# Shaping a minibinder against a STAS/SEC14 domain

The binder covers a largely helical surface on a STAS/SEC14 domain-containing protein from Cytophagales, where aromatic and aliphatic side chains lie among polar and charged ones. It is a 91-residue minibinder that faces this surface mainly with its second and third helices. Nothing here is measured in a lab: both the structures and the outcomes are computed.

Target sequence: MTVLKRTSGINFVKIEHCKNTNTVITKWQGYCPHDNIMEGMQAGLTVLKSSKAKRWIMDTEMMEGSLSDSLSWLIKIWLPAARYAGLETMAFVTSRNIFTELSTKEYAIKSNKTGNEHFLSLEDAKRWIVKQ

Starting binder: MKFSKEKQERIKRLIEFFPELLALMKDFLKKYPNSSDAKKVYRDLVFFEAAYEAFLELIPLDEIDDEDIDDLEETVLFYREKILERIKKNQ

Predicted starting complex, target first:
């Protein structure tokens, strides 16, 4: 379990390796500017590599704001690095925030090499990703 | 390689810049293994080693566009500035 914090001390992401599903799970909350996205995705990649997981769930249920400022970096830089490190499949838990939801679905459309299915709950995402 | 001359020069600079960034991060971890920044630098190093290898794999496939180059240049420069600040803090 890794927890990353804003300068304010508020947690913006929790990162864990779910051993039962062999999946990296990143649980985001609040508004995450580009710096927070980069930090969290890089920390998650360290967990992916050390655990040899091939699966990743982006739990954005409590995330706010659009990922638009991070989309290019996620698609063009992070995803190739993650795939090199062994990532095969991603799933999302859909955000309650409409702007976040639209931006993660835009990511999924533009980077459709890892499945990128959206689910209403973390448990549904876990059930789907282990069958991939 | 079917890149314009300008694009070829940018790719060449990235091939030079990327290893310099990695070397700075490795040097930091070697000199300051107990720094409060060491975990963050290690995470950056793991990421950028993978990003560099992915970049090298894309060059011969002619699958690098101008947005890829723009994003990589921006990211490498940002993290170069961060690692230099961390080195200065620990001297």
């Amino acid at each position: 379990m890794t927890v990353l914090k804003r300068t304010s001390g508020i947690n913006f992401v929790k990162i864990e390796h779910c051993k039962n599903t062999n999946t990296v799970i990143t649980k985001w909350q609040g508004y995450c500017p580009h710096d927070n996205i980069m930090e969290g995705m890089q920390a998650g990649l360290t967990v992916l590599k050390s655990s040899k997981a091939k699966r990743w769930i982006m739990d954005t249920e409590m995330m706010e704001g659009s990922l638009s400022d991070s989309l290019s970096w996620l698609i063009k830089i992070w995803l190739p690095a993650a795939r090199y490190a062994g990532l095969e499949t991603m799933a999302f838990v859909t955000s309650r925030n409409i702007f976040t939801e639209l931006s993660t679905k835009e990511y999924a459309i533009k980077s459709n090499k890892t499945g990128n299915e959206h689910f209403l709950s973390l448990e549904d995402a876990k059930r789907w990703i282990v069958k991939q | 390689m079917k890149f314009s001359k300008e694009k070829q020069e940018r790719i060449k600079r990235l091939i030079e810049f990327f290893p310099e960034l990695l070397a700075l991060m490795k040097d930091f971890l070697k000199k300051y293994p107990n720094s409060s920044d060491a975990k963050k630098v290690y995470r950056d190093l793991v990421f950028f080693e993978a990003a560099y290898e992915a970049f090298l794999e894309l060059i011969p496939l002619d699958e690098i566009d101008d947005e890829d180059i723009d994003d990589l240049e921006e990211t490498v420069l940002f993290y170069r500035e961060k690692i230099l600040e961390r080195i200065k803090k620990n001297q």

Each round mutates the parent, the best design so far, and is judged against it. Mutations always refer to the binder.

## Helix 2 and the aromatic patch

Problem: What does L58→Q, late in helix 2, do to the starting design?

Solution: Computed binding goes up. Leucine has no steady contact with the target, and glutamine only grazes the target's P80. A polar side chain may suit this edge better, though so light a touch explains little. Q58 is carried forward.

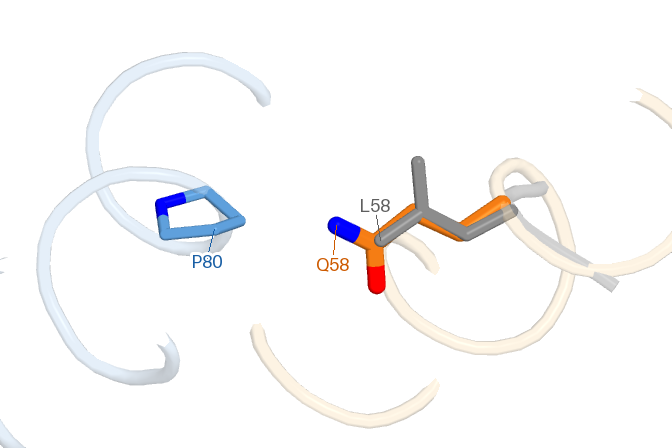
L58→Q beside the target's P80, with the old side chain gray, the new one orange and target residues blue. Here and below, any dashes link polar atoms that lie close in one sampled model; a bond that most other predictions lack is treated as absent in the text.

Problem: How does F47→K, in the middle of helix 2, fare?

Solution: Predicted affinity is far lower. The phenylalanine nestles among the target's Q42, L45, W73, I77, W78 and A81, whereas the lysine variant cannot be placed on the target with confidence. This mostly nonpolar pocket probably needs the ring and resists a buried charge.

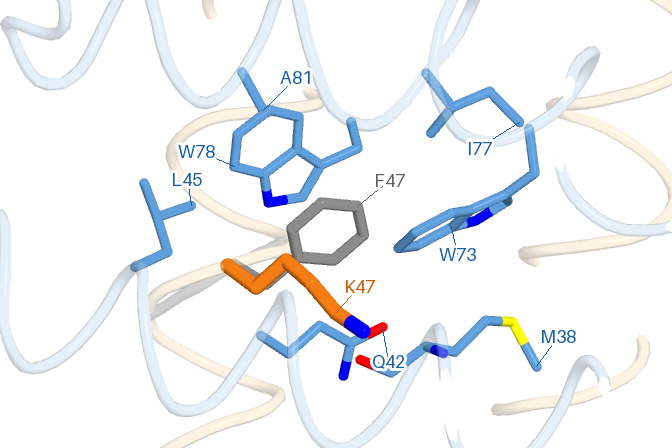
F47→K, overlaid on the earlier design's pose, among the target's Q42, L45, W73, I77, W78 and A81.

Problem: What follows from shortening a helix 2 acid with E53→D?

Solution: The variant ranks worse. Both acids rest against the target's Y84, but the binder's E57 loses its own contact with that ring. Glutamate's extra methylene may help the pair settle around the tyrosine.

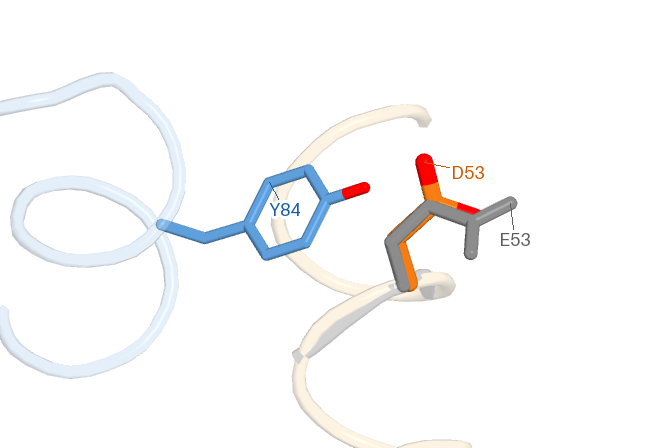
E53→D next to the target's Y84.

## Around the target's E39 to K49

Problem: Does Y79→Q, in helix 3, change anything?

Solution: Computed binding holds about level. Tyrosine donates or accepts a hydrogen bond with the target's Q42, while glutamine makes no lasting contact. That bond appears dispensable, and the parent stays.

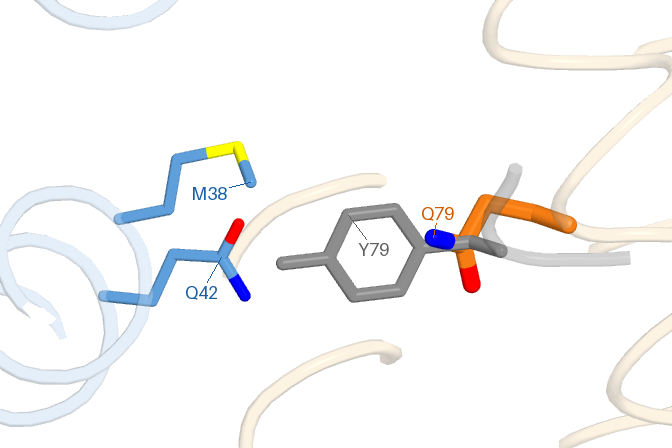
Y79→Q near the target's M38 and Q42.

Problem: What is the effect of K40→R, early in helix 2?

Solution: Predicted affinity is essentially unchanged. Lysine only brushes the target's E39, and arginine forms a salt bridge with it. Competition from water may cancel the benefit, and the mutation is not kept.

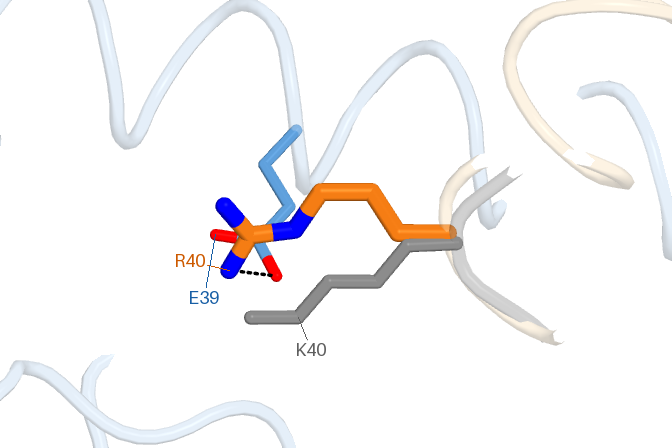
K40→R facing the target's E39.

Problem: How does R43→Q/L72→Y, spanning helices 2 and 3, compare?

Solution: It ranks about the same. Position 43 still leans on the target's A43, position 72 still meets the target's I77, and the binder's K40 gains a salt bridge to the target's E39. Either both mutations are tolerated or their effects offset. Neither is kept.

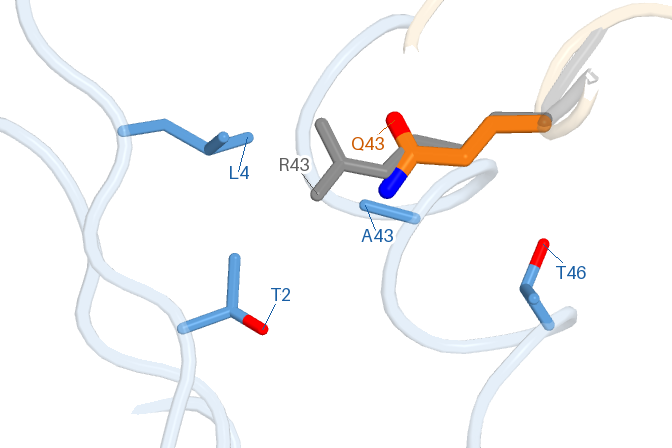
R43→Q near the target's T2, L4, A43 and T46.

Problem: What does the added carbon of V46→I do in helix 2?

Solution: It is expected to leave affinity much as it is. Isoleucine, like valine, just skims the target's T46 and K49, so the extra bulk finds little to hold. Valine remains.

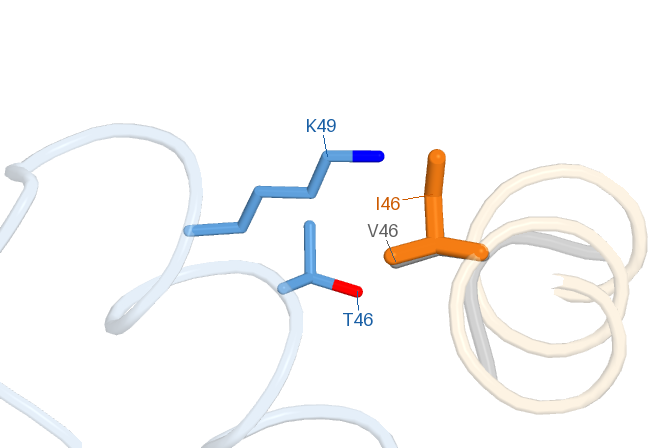
V46→I beside the target's T46 and K49.

## Helix 3 near the target's M38

Problem: What happens when F78→K replaces a ring with a charge?

Solution: The mutation is predicted to boost binding. In the parent, phenylalanine makes only glancing contact with the target's M38, while lysine reaches the target's D35 to form a salt bridge. An underused hydrophobic group seems to give way to a useful charge pair. K78 joins the parent.

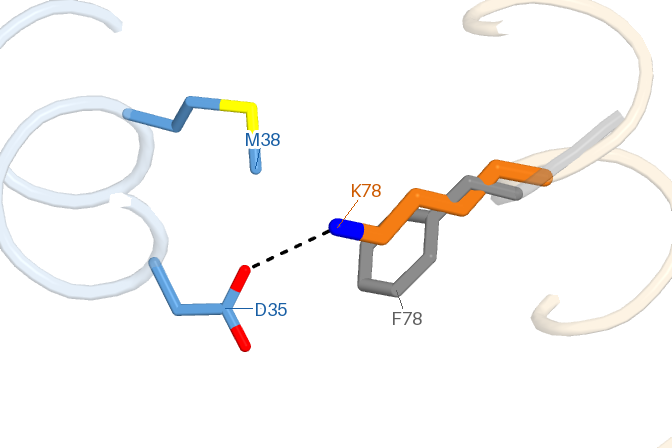
F78→K with the target's D35 and M38.

Problem: How does T75→Y, one turn earlier, fare?

Solution: Computed binding goes down. Threonine lightly touches the target's W73 and I77, while tyrosine presses on its M38 and I77 and hydrogen bonds to its Q42. The binder's R43 also gains contact with the target's T46. However, the binder's D65 and K78 lose their salt bridges to the target's K76 and D35, and its D71 leaves the target's I77. Fitting tyrosine in may shift the helix at too high a cost.

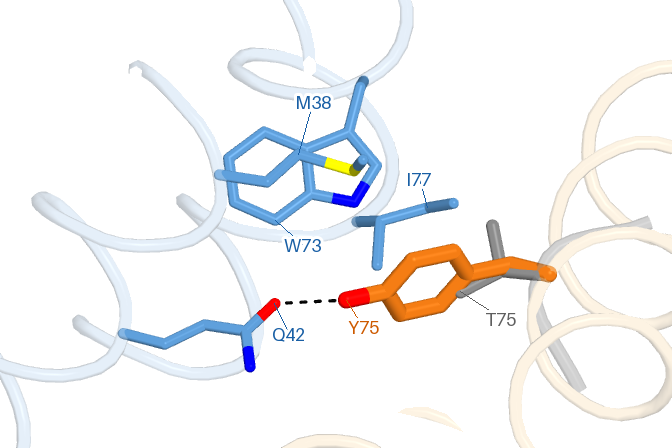
T75→Y among the target's M38, Q42, W73 and I77.

## Along the face of helix 2

Problem: What comes of V46→T, which swaps a methyl for a hydroxyl?

Solution: This variant ranks worse. Threonine sits more firmly against the target's K49 than valine does, so the contacts do not explain the drop. Since isoleucine is tolerated, the position may prefer nonpolar side chains.

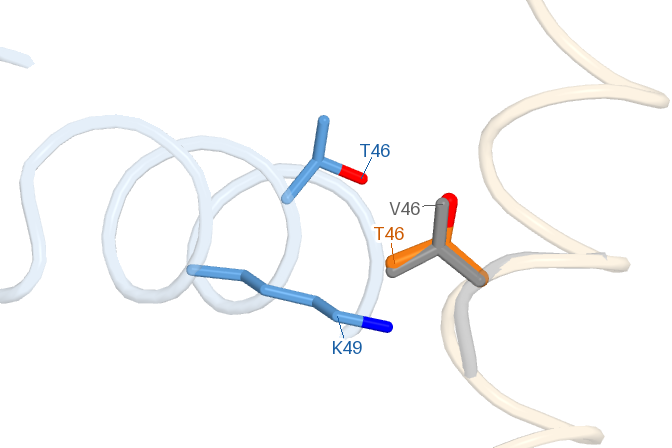
V46→T beside the target's T46 and K49.

Problem: How does the design respond to Q58→W?

Solution: Predicted affinity is much lower. Glutamine grazes the target's P80, whereas tryptophan lies against both P80 and K76 on the target. The bulky ring may crowd this edge, and glutamine's advantage over leucine also suggests a preference for polarity.

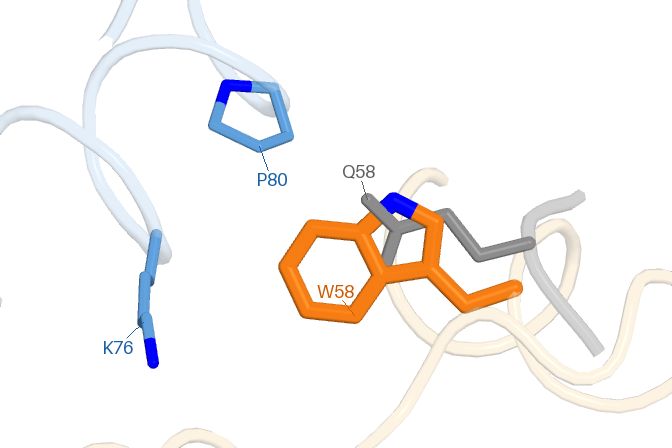
Q58→W near the target's K76 and P80.

Problem: What does A50→V do, one turn beyond the binder's F47?

Solution: It is expected to reduce affinity. Alanine rests on the target's A81, and valine extends to its L45, K49 and Y84 as well. The binder's V46, A54 and Y79 also gain contacts. Added contact does not account for a loss, but a branched side chain may strain a tight fit and is less favorable in a helix.

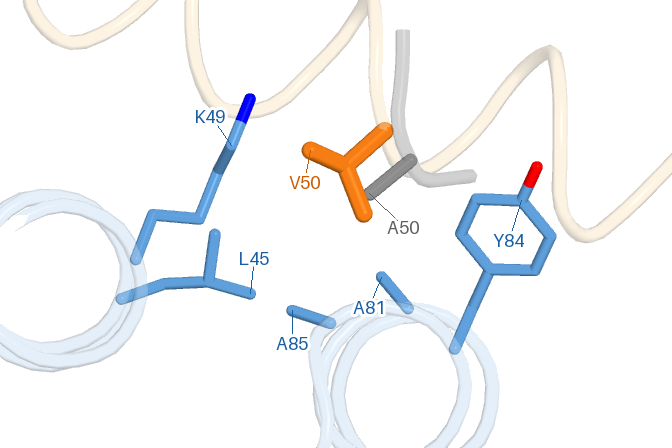
A50→V among the target's L45, K49, A81, Y84 and A85.

Problem: And what does A54→G do, a turn further along?

Solution: Computed binding goes down sharply. Alanine's methyl sits on the target's P80, while glycine hardly reaches the target's P80 and Y84. The binder's D65 loses its salt bridge to the target's K76, and its D71 lets go of the target's S72 and I77, although its D68 picks up a hydrogen bond to that serine. Glycine probably leaves a gap and loosens the helix.

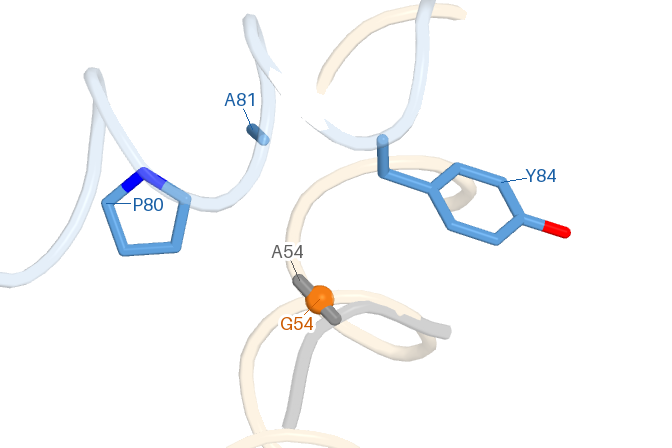
A54→G opposite the target's P80, A81 and Y84.

## Across both helices

Problem: What is the effect of R43→N in helix 2?

Solution: Predicted affinity is higher. Asparagine keeps arginine's contact with the target's A43 and adds a hydrogen bond to the target's T46. Its short reach may position the amide well, since the longer glutamine, tried alongside L72→Y, shows no such bond. N43 is carried forward.

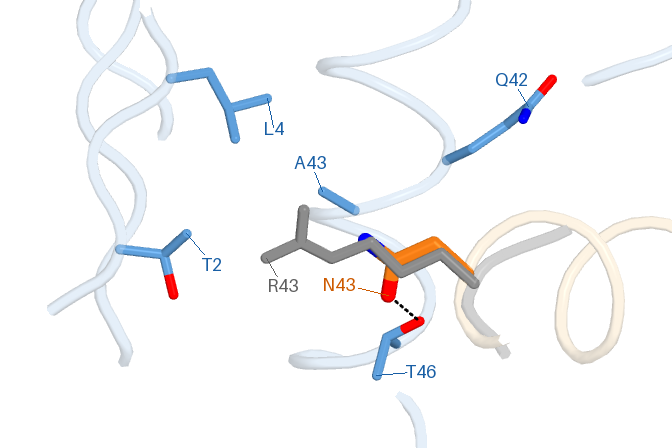
R43→N near the target's Q42, A43 and T46.

Problem: How does N43→R/Y79→H compare with this parent?

Solution: The pair is predicted to diminish binding. Arginine still meets the target's A43 but lacks the bond to its T46. Histidine only brushes the target's Q42, giving up tyrosine's hydrogen bond there and its contact with the target's M38. The binder's E67 also leaves the target's K76. The previous round suggests that restoring arginine is costly, while histidine's share is unknown.

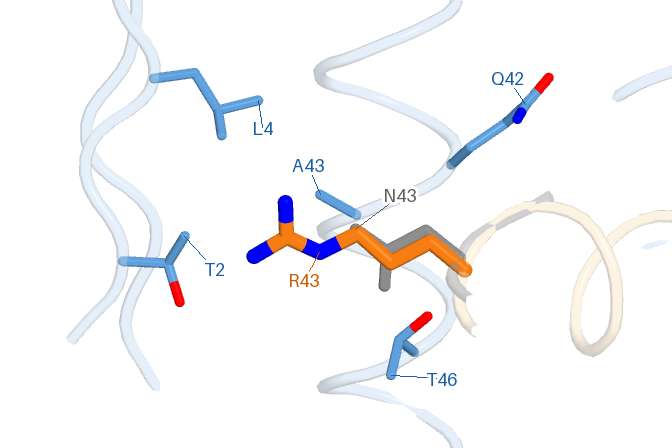
N43→R near the target's Q42, A43 and T46.

Problem: What does D71→A/T75→F do on neighboring turns of helix 3?

Solution: Together they are expected to enhance affinity. Alanine gives up aspartate's hydrogen bond to the target's S72, keeps contact with its I77 and adds its K76. Phenylalanine turns threonine's light touch into packing against the target's M38, W73 and I77. Elsewhere, the binder's D44 loses its bond to the target's Q42, and its D65 and E67 part from the target's K76.

Nonpolar packing seems to outweigh these losses. Given tyrosine's result at 75, the missing hydroxyl, the smaller neighbor or both may matter, so neither mutation earns sole credit. Both enter the parent.

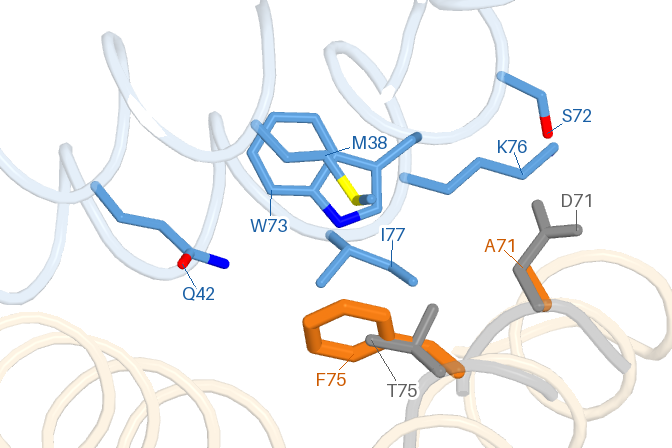
D71→A/T75→F facing the target's M38, S72, W73, K76 and I77.

Problem: What follows from shortening two helix 2 side chains with E53→D/Q58→S?

Solution: The design ranks worse. Aspartate still meets the target's Y84, but serine loses glutamine's faint contact with the target's P80. E53→D alone is unfavorable in an earlier parent and may explain the drop, leaving serine's effect uncertain.

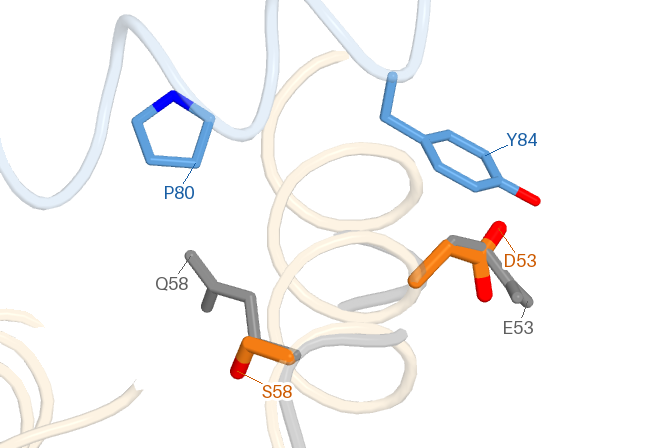
E53→D/Q58→S near the target's P80 and Y84.

## What the target wants

The best design carries R43→N/L58→Q/D71→A/T75→F/F78→K. It ranks far better than the start, and its interface is predicted with confidence.

Final binder: MKFSKEKQERIKRLIEFFPELLALMKDFLKKYPNSSDAKKVYNDLVFFEAAYEAFLEQIPLDEIDDEDIDALEEFVLKYREKILERIKKNQ

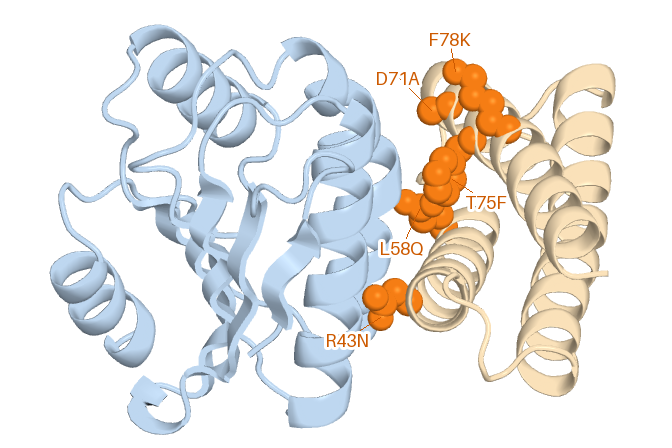
The final complex, with the target pale blue, the binder pale orange and side chains that differ from the start as orange spheres.

The predictions favor a nonpolar center, with the binder's F47 in the pocket lined by the target's L45, W73, I77 and W78. Beside it, the binder's A71 and F75, favored as a pair, join its L72 around the target's I77. Alanine suits binder positions 50 and 54, opposite the target's A81 and P80, while 46 takes valine or isoleucine.

Around this center, the predictions favor polar side chains of suitable reach: asparagine at 43 for the target's T46, glutamate at 53 for its Y84, and glutamine at 58. Lysine is favored at 78, although its salt bridge is not among the final design's main contacts. Binder positions 40 and 79 appear more forgiving.

The changes to avoid, by these predictions, are above all lysine at 47, glycine at 54 and tryptophan at 58, followed by threonine at 46, valine at 50, aspartate at 53 and tyrosine at 75 alongside the binder's D71.